Scientist: The target is NAD(P)H-quinone oxidoreductase subunit O from Prochlorococcus marinus: MTDSIPKKPFKKGSLVFVDRENYIKSIEALASDDDLPNYVFEGPGEILSVKDEYAQVRWRRPVPDVWLKLDQLKEYTQ

The starting antibody Fv is: VH: QVQLVQSGAEVKKPGASVKVSCKAFGYTSTRYAIHWVRQAPGQGLEWVGWIKFKSGGTNYAQKFQGRVTMTRDTSISTAYMELSRLRSDDTAVYYCARLPFFLRGFAIWGQGTMVTVSS VL: DIQMTQSPSSVSASVGDRVTIACRASESVNILLNWYQQRPGKAPQLLIYAAGDLASGVPSRFSGSGSGTDFTLTINSLQPEDFATYYCQQAYRFHITFGGGTKLEIK

The predicted pose of the binder on its target:
Amino acid sequence: MTDSIPKKPFKKGSLVFVDRENYIKSIEALASDDDLPNYVFEGPGEILSVKDEYAQVRWRRPVPDVWLKLDQLKEYTQ
Amino acid sequence: QVQLVQSGAEVKKPGASVKVSCKAFGYTSTRYAIHWVRQAPGQGLEWVGWIKFKSGGTNYAQKFQGRVTMTRDTSISTAYMELSRLRSDDTAVYYCARLPFFLRGFAIWGQGTMVTVSS
Amino acid sequence: DIQMTQSPSSVSASVGDRVTIACRASESVNILLNWYQQRPGKAPQLLIYAAGDLASGVPSRFSGSGSGTDFTLTINSLQPEDFATYYCQQAYRFHITFGGGTKLEIK
């Protein structure tokens, strides 16, 4: 019997942050600028919408919304 | 304001090499990637590869493996693309461009460098 | 590599017309599909990223849609300055690829 329980899918309104370990290994980090601001790793970001494997995330700062791959996100619990 | 400025046009003979430069202005960090994209006259866009400016790490399109070398000089914020063993079908405008984090597309392009290879 | 196929290769239209340009990927690129406008003698300019998001300063008459393999760029009220060639581009794989382009001619 597996004790693995899937987390609830992220949806609009979910609070998230970027998992640094998963991001630095991703195609996104390798093909683009890799100088992400610390606030994406600290969170929270709020999911505005979800399309396929990506979520559009808004940060509590005057910065543009960004699309992030869902498998790079973790639930923000603070 | 971020800007990419490329070196001037080049005329080369088959078998020669060319080295195109791309100088970055208005950046406060060296942690970015520079992509190279070429366009032959009357043709579409063709990706050549990228270089990570800080690390010097590179990735090249299969078509250019073994003939292209990308380098950079961090002290003058300049990336280079060198293409060797030139042939007439390498005649193209060569662009440098930046792909910002989060894959927001190539929003910043250099002005292009025309490389003409003729016998 | 992912092949990007654009159609039509060229189109002629009048000012005020609605024009639709299609882009098809040989395998899923999710939403990582960008559109560029290139005027003669100039570098490409980003119009749309992430399939449907307008780049800064792009007029609202431009829109994009799609995900997976089938994408569309639409210009809803064609203006004289929209004479250009349009390219789609995927960023889902390391080896970036572009569509062959669609040349838009204004009558």

Where do they meet?

Colleague: The heavy chain covers the target's acidic D33–D35 loop, the helix around L30, and a hydrophobic patch including L36, V66 and L68. The light chain reaches I27, K51–Y54 and W67. All structures and binding effects here are inferred by computation, not observed. Antibody residues are marked heavy or light, and unmarked residues are the target's. Numbering is sequential along each chain.

Scientist: What comes of light I31→W with light Y92→N?

Colleague: The pair is predicted to be damaging. Light I31, in CDR-L1, rests against K51, Y54 and W67, while light Y92 only grazes the target. The candidate has no reliable pose, so contacts cannot explain the loss.

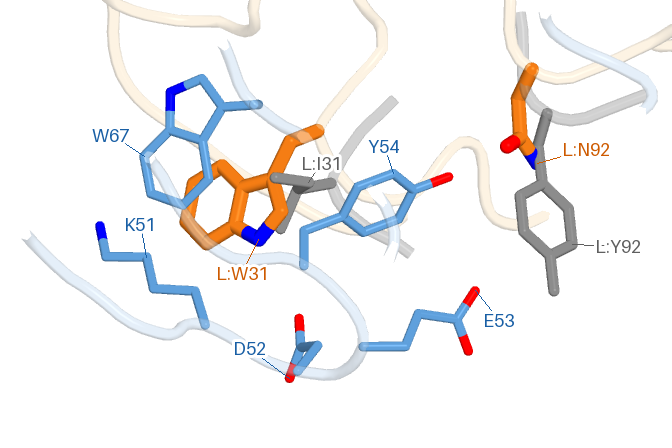
Light I31→W and Y92→N near target K51–Y54 and W67, with old side chains gray, new ones orange and target residues blue. These views use one predicted model apiece and draw its polar contacts as dashes; only those that persist from model to model count as bonds in the text.

Scientist: And heavy P100→Y with light A50→V?

Colleague: These are predicted to be tolerated, without gain, so the start stays. Light V50 lies against W67 as alanine does, and heavy position 100 remains peripheral. Backbone hydrogen bonds to D33 disappear, perhaps offset by extra packing from heavy F101 and F102.

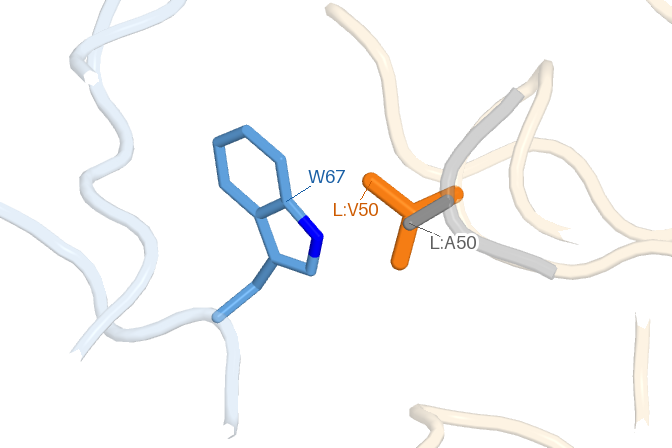
Light A50→V beside target W67.

Scientist: What about heavy P100→N, heavy F101→L and light Y92→I?

Colleague: That combination is predicted to be damaging. Heavy F101, in CDR-H3, originally covers D33, L36 and P37, while the other positions hardly engage. Losing its ring may matter, but no dependable pose is available to check.

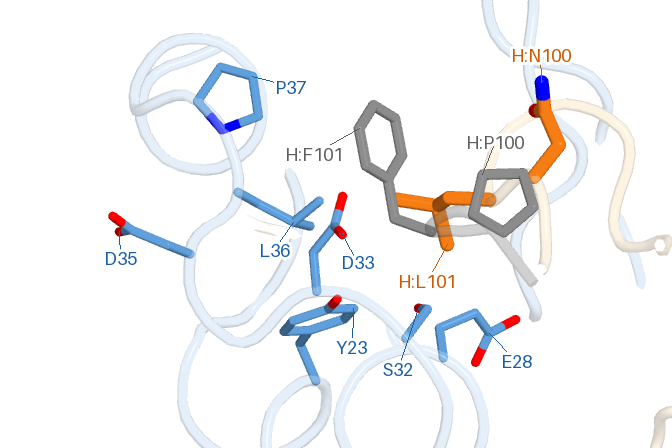
Heavy F101→L and P100→N near target D33, L36 and P37.

Scientist: Suppose CDR-H3 takes heavy R98→N, L99→S and P100→H.

Colleague: The set is predicted to be tolerated, with no advantage. The salt bridge from heavy R98 to D33 goes, as does the backbone bond from heavy L99. Heavy R31 spreads over D33, L36 and P37, which may compensate.

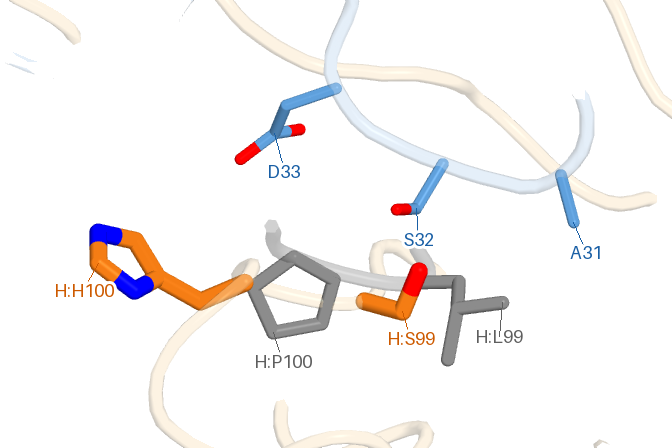
Heavy L99→S and P100→H beside target A31, S32 and D33.

Scientist: How do light I31→L and F94→E fare?

Colleague: About level with the start: they are predicted to be tolerated. Leucine, similarly sized and nonpolar, preserves the contacts with K51, Y54 and W67. Light E94 keeps L30 but lets go of I27.

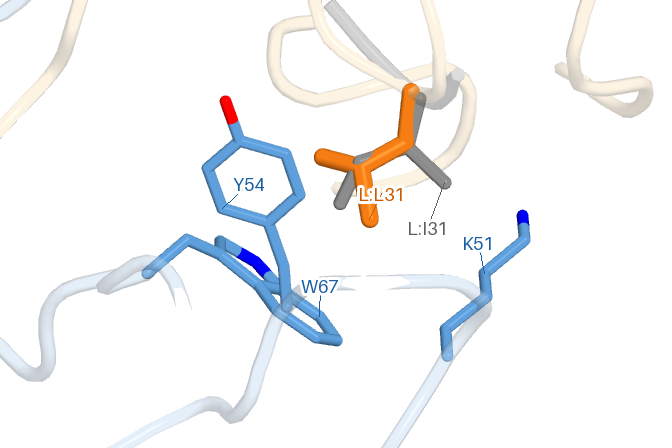
Light I31→L among target K51, Y54 and W67.

Scientist: And heavy R104→P with light N30→S and I31→V?

Colleague: This is predicted to be severely damaging. Light N30 originally hydrogen-bonds to D52 and E53, next to the packing of light I31, while heavy R104 skims P64–V66. Proline might distort CDR-H3, but without a credible pose the cause stays open.

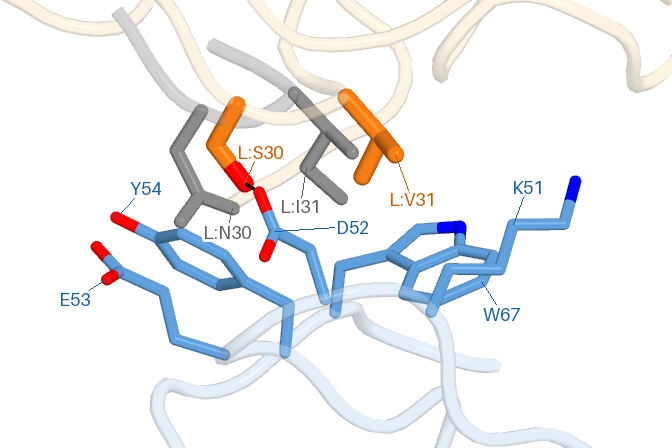
Light N30→S and I31→V near target K51–Y54 and W67.

Scientist: What do heavy Y32→N and light D53→Q do?

Colleague: They are predicted to be damaging. The smaller heavy N32 largely loses tyrosine's contact with D33. In CDR-L2, light Q53 touches W67 without aspartate's hydrogen bond, and light N30 also loses its bond to D52. Any of these could contribute.

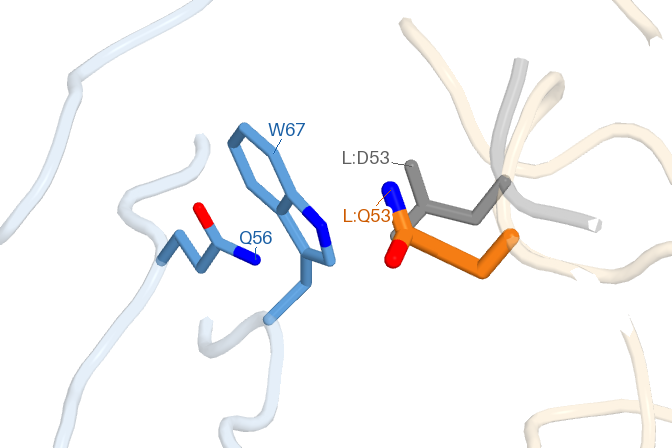
Light D53→Q beside target Q56 and W67.

Scientist: Consider light N30→T, Y92→F and F94→L.

Colleague: Together they are predicted to be tolerated, leaving the start in place. Light T30 gives up the bonds to D52 and E53, light F92 stays marginal, and light L94 keeps I27 while trading L30 for A31. Added heavy-chain packing may balance the losses.

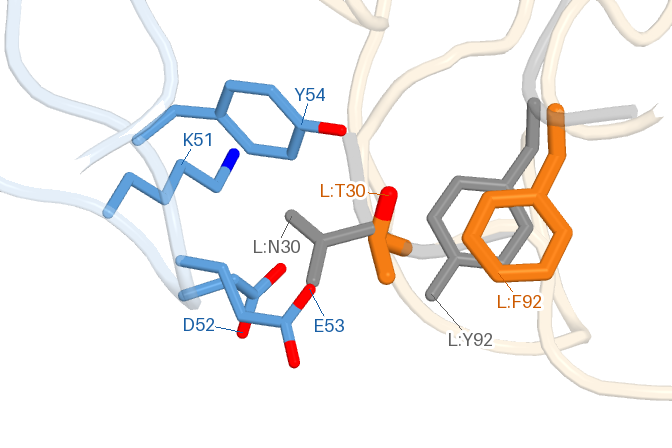
Light N30→T and Y92→F near target K51–Y54.

Scientist: What about heavy R104→I with light I31→Q and F94→L?

Colleague: This candidate is predicted to be damaging. Heavy I104 gains V66 and light L94 adds A31, but the polar light Q31 loses Y54, and light N30 loosens from D52 and E53. The CDR-L1 losses plausibly outweigh the gains.

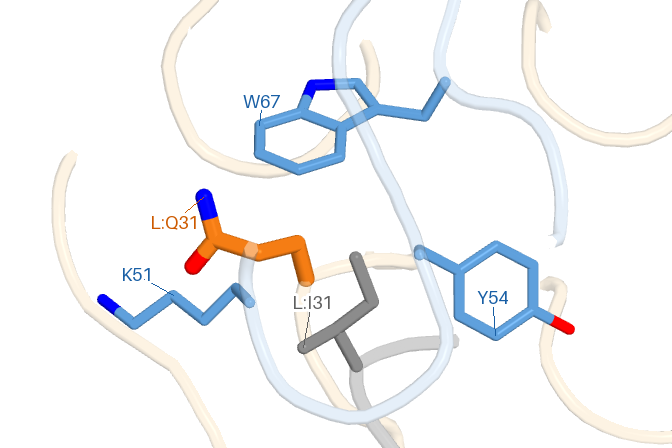
Light I31→Q near target K51, Y54 and W67.

Scientist: And heavy P100→N with heavy F102→W?

Colleague: The pair is predicted to be tolerated, but no better. Heavy N100 gains a hydrogen bond to D33 as backbone bonds to that residue vanish. Heavy W102 keeps V66 and releases L36 and L68, with heavy F101 taking over L68.

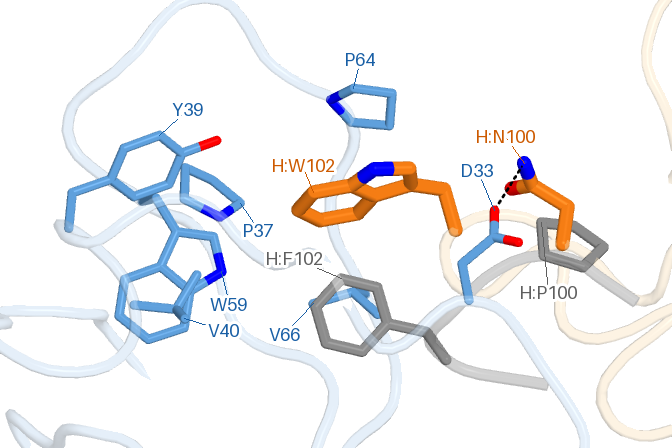
Heavy F102→W and P100→N near target D33, P37 and V66, with the old binder overlaid on the new pose.

Scientist: How about heavy A33→N with light L32→F?

Colleague: That is predicted to be damaging, though with some doubt. In CDR-H1, alanine's packing against S32 becomes hydrogen bonding to the L30–S32 backbone, and light F32 adds W67 to Y54. However, heavy K52 and L99 lose contacts at S32 and D33, possibly cancelling the benefit.

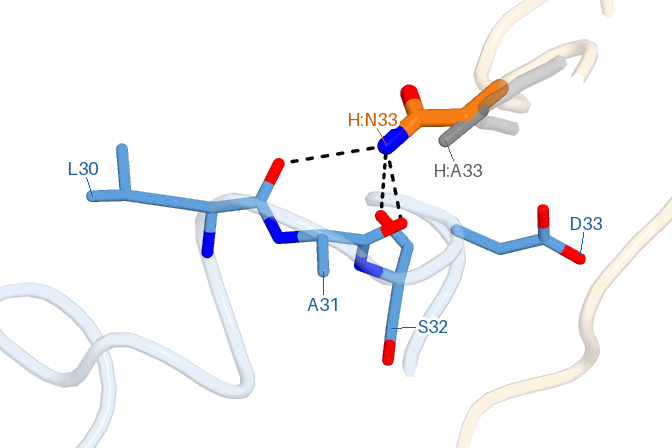
Heavy A33→N beside target L30–D33.

Scientist: What of heavy A33→N, heavy K54→S and light I96→F?

Colleague: They are predicted to be advantageous, and this becomes the best design so far. Heavy N33 bonds to the backbone of L30 and S32, while heavy S54 just brushes D34. Light F96, in CDR-L3, reaches I27 and A31, where isoleucine has no lasting contact. An amide for exposed backbone and a ring for nonpolar surface both seem suitable, though neither is isolated here.

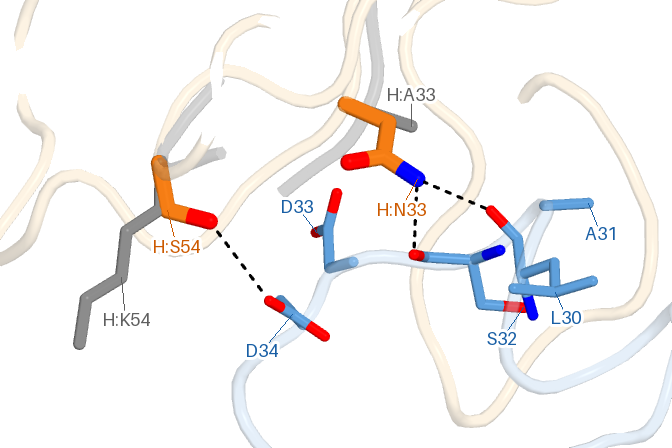
Heavy A33→N and K54→S near target L30–D34.

Scientist: From that design, what do heavy L99→V and light N30→W do?

Colleague: They are predicted to be strongly damaging. Heavy V99 preserves leucine's contacts with S32 and D33. Light W30 lies against E53, Y54 and K69 but forfeits the hydrogen bonds to D52 and E53, suggesting that a bulky ring suits this acidic turn poorly.

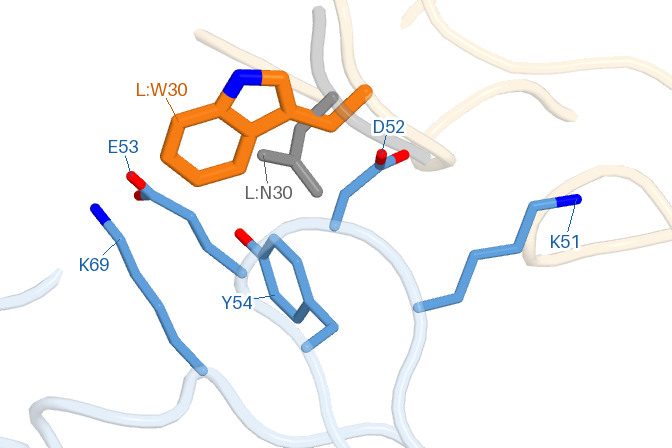
Light N30→W near target K51–Y54 and K69.

Scientist: And heavy F102→W with light N30→S?

Colleague: This pair is predicted to be advantageous, and both mutations carry forward. The larger heavy W102 adds P64 to V66, while the small hydroxyl-bearing light S30 still bonds to D52 and the E53 backbone. Each also appears in an earlier candidate that brings no gain, so context seems to matter.

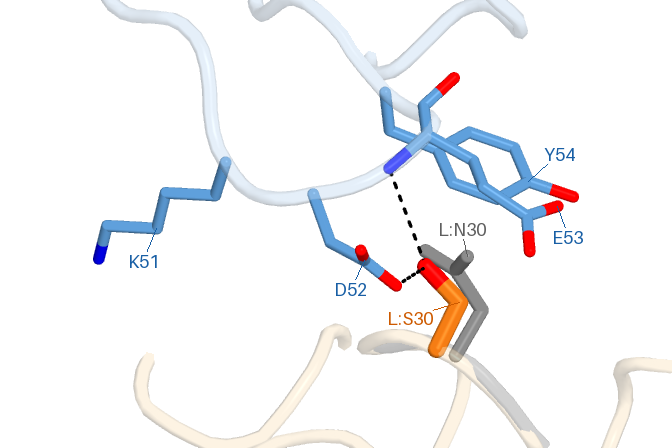
Light N30→S beside target K51–Y54.

Scientist: What happens with heavy W50→V and K52→L?

Colleague: They are predicted to be slightly advantageous and join the best design so far. In CDR-H2, heavy V50 mostly withdraws from L30, and heavy L52 takes up that contact at the cost of lysine's salt bridge to D34. Leucine against leucine may be enough to repay the trade.

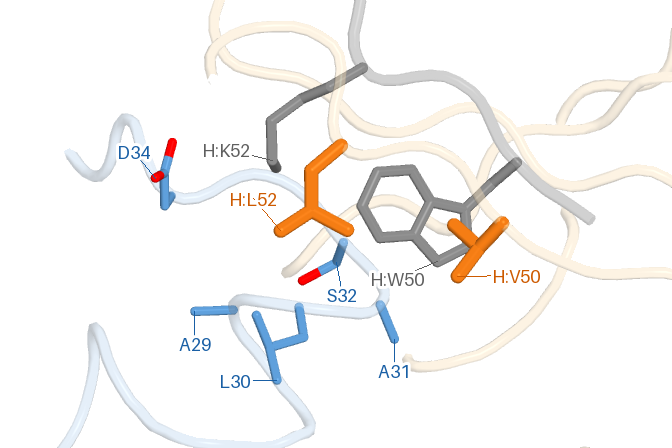
Heavy K52→L and W50→V near target L30 and D34.

Scientist: How about heavy Y32→L with light I31→V and L32→K?

Colleague: The set is predicted to be mildly damaging. Heavy L32 keeps D33, and light K32 keeps Y54 while adding a salt bridge to E28. The shorter light V31 no longer reaches Y54, which may contribute, as may packing lost at L30 and Y23.

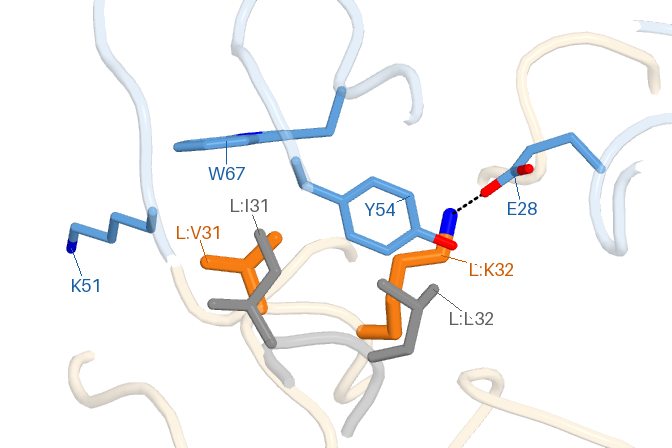
Light I31→V and L32→K near target E28, K51, Y54 and W67.

Scientist: And heavy W102→V with light S30→W?

Colleague: These are predicted to be severely damaging. They remove a ring that by now spans P37, Y39 and V66, and replace the serine bonded to D52 and E53. Lost packing and crowding are plausible causes, but no trustworthy pose emerges.

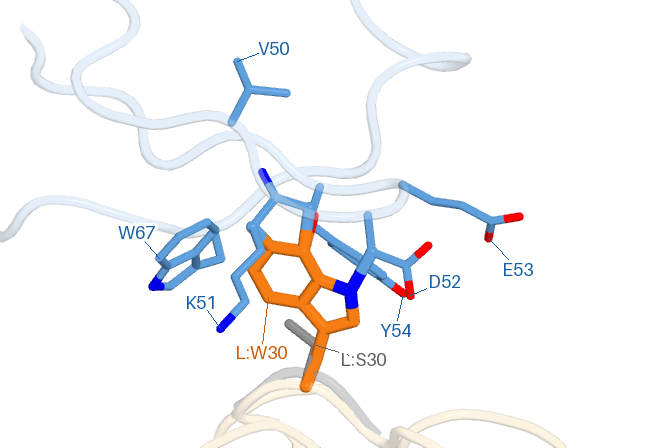
Light S30→W near target K51–Y54, with the old binder overlaid on the new pose.

Scientist: What about heavy R31→G with light Y92→F?

Colleague: The pair is predicted to be probably damaging. Heavy G31 swaps arginine's contact with D35 for a backbone bond to D34. Light F92 lacks the hydroxyl that now bonds to E53, and light S30 also slips from E53, a possible reason for the decline.

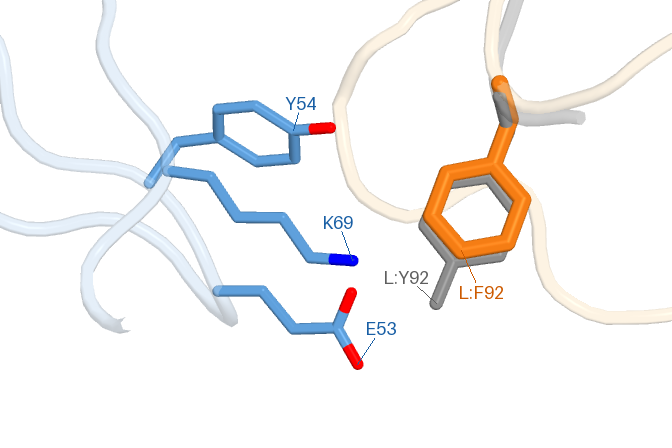
Light Y92→F near target E53, Y54 and K69.

Scientist: How do heavy F101→A and light I31→Y fare?

Colleague: They are predicted to be strongly damaging. Heavy F101 spans Y23, L36, V66 and L68, whereas alanine retains only L36. Light Y31 keeps K51 but loses Y54 and W67. Both chains shed hydrophobic packing, so either mutation could be responsible.

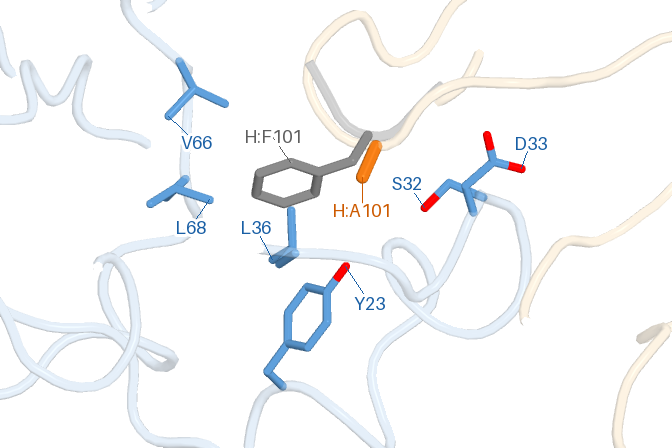
Heavy F101→A near target Y23, L36, V66 and L68.

Scientist: Which design is best overall?

Colleague: The one carrying heavy A33→N, W50→V, K52→L, K54→S and F102→W, with light N30→S and I96→F. It is predicted to be far better than the start, with moderate confidence in its modelled interface: VH: QVQLVQSGAEVKKPGASVKVSCKAFGYTSTRYNIHWVRQAPGQGLEWVGVILFSSGGTNYAQKFQGRVTMTRDTSISTAYMELSRLRSDDTAVYYCARLPFWLRGFAIWGQGTMVTVSS VL: DIQMTQSPSSVSASVGDRVTIACRASESVSILLNWYQQRPGKAPQLLIYAAGDLASGVPSRFSGSGSGTDFTLTINSLQPEDFATYYCQQAYRFHFTFGGGTKLEIK

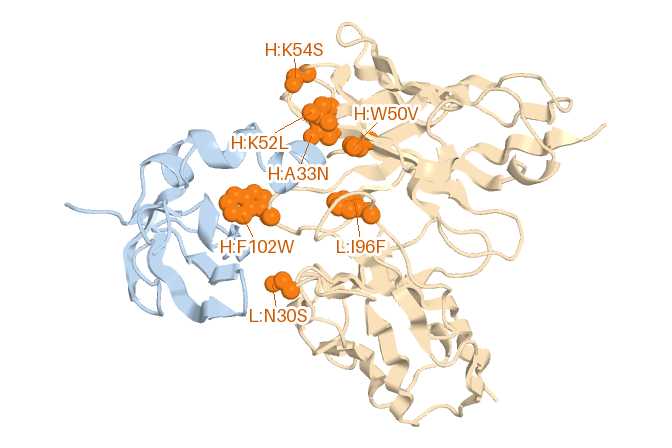
The whole final complex, with the target pale blue, the binder pale orange and side chains that differ from the start as orange spheres.

Scientist: So what does this target want from a binder?

Colleague: The predictions favor large aromatics at heavy 101 and 102, over the patch formed by Y23, L36, P37, Y39, V66 and L68. Along the I27–A31 helix, they favor nonpolar packing from light F94, light F96 and heavy L52, with heavy N33 and H35 bonding to the backbone. The D52–E53 turn appears to suit a small polar residue at light 30 and the hydroxyl of light Y92. Nearby, isoleucine or leucine at light 31 spans K51, Y54 and W67, and light D53 bonds to W67. Heavy Y32 and R98 meet D33, although that salt bridge appears replaceable.

Because mutations come in groups, these preferences are inferences. The predictions argue against tryptophan at light 30, against aromatic, polar or shorter residues at light 31, and against shrinking heavy 101 or 102.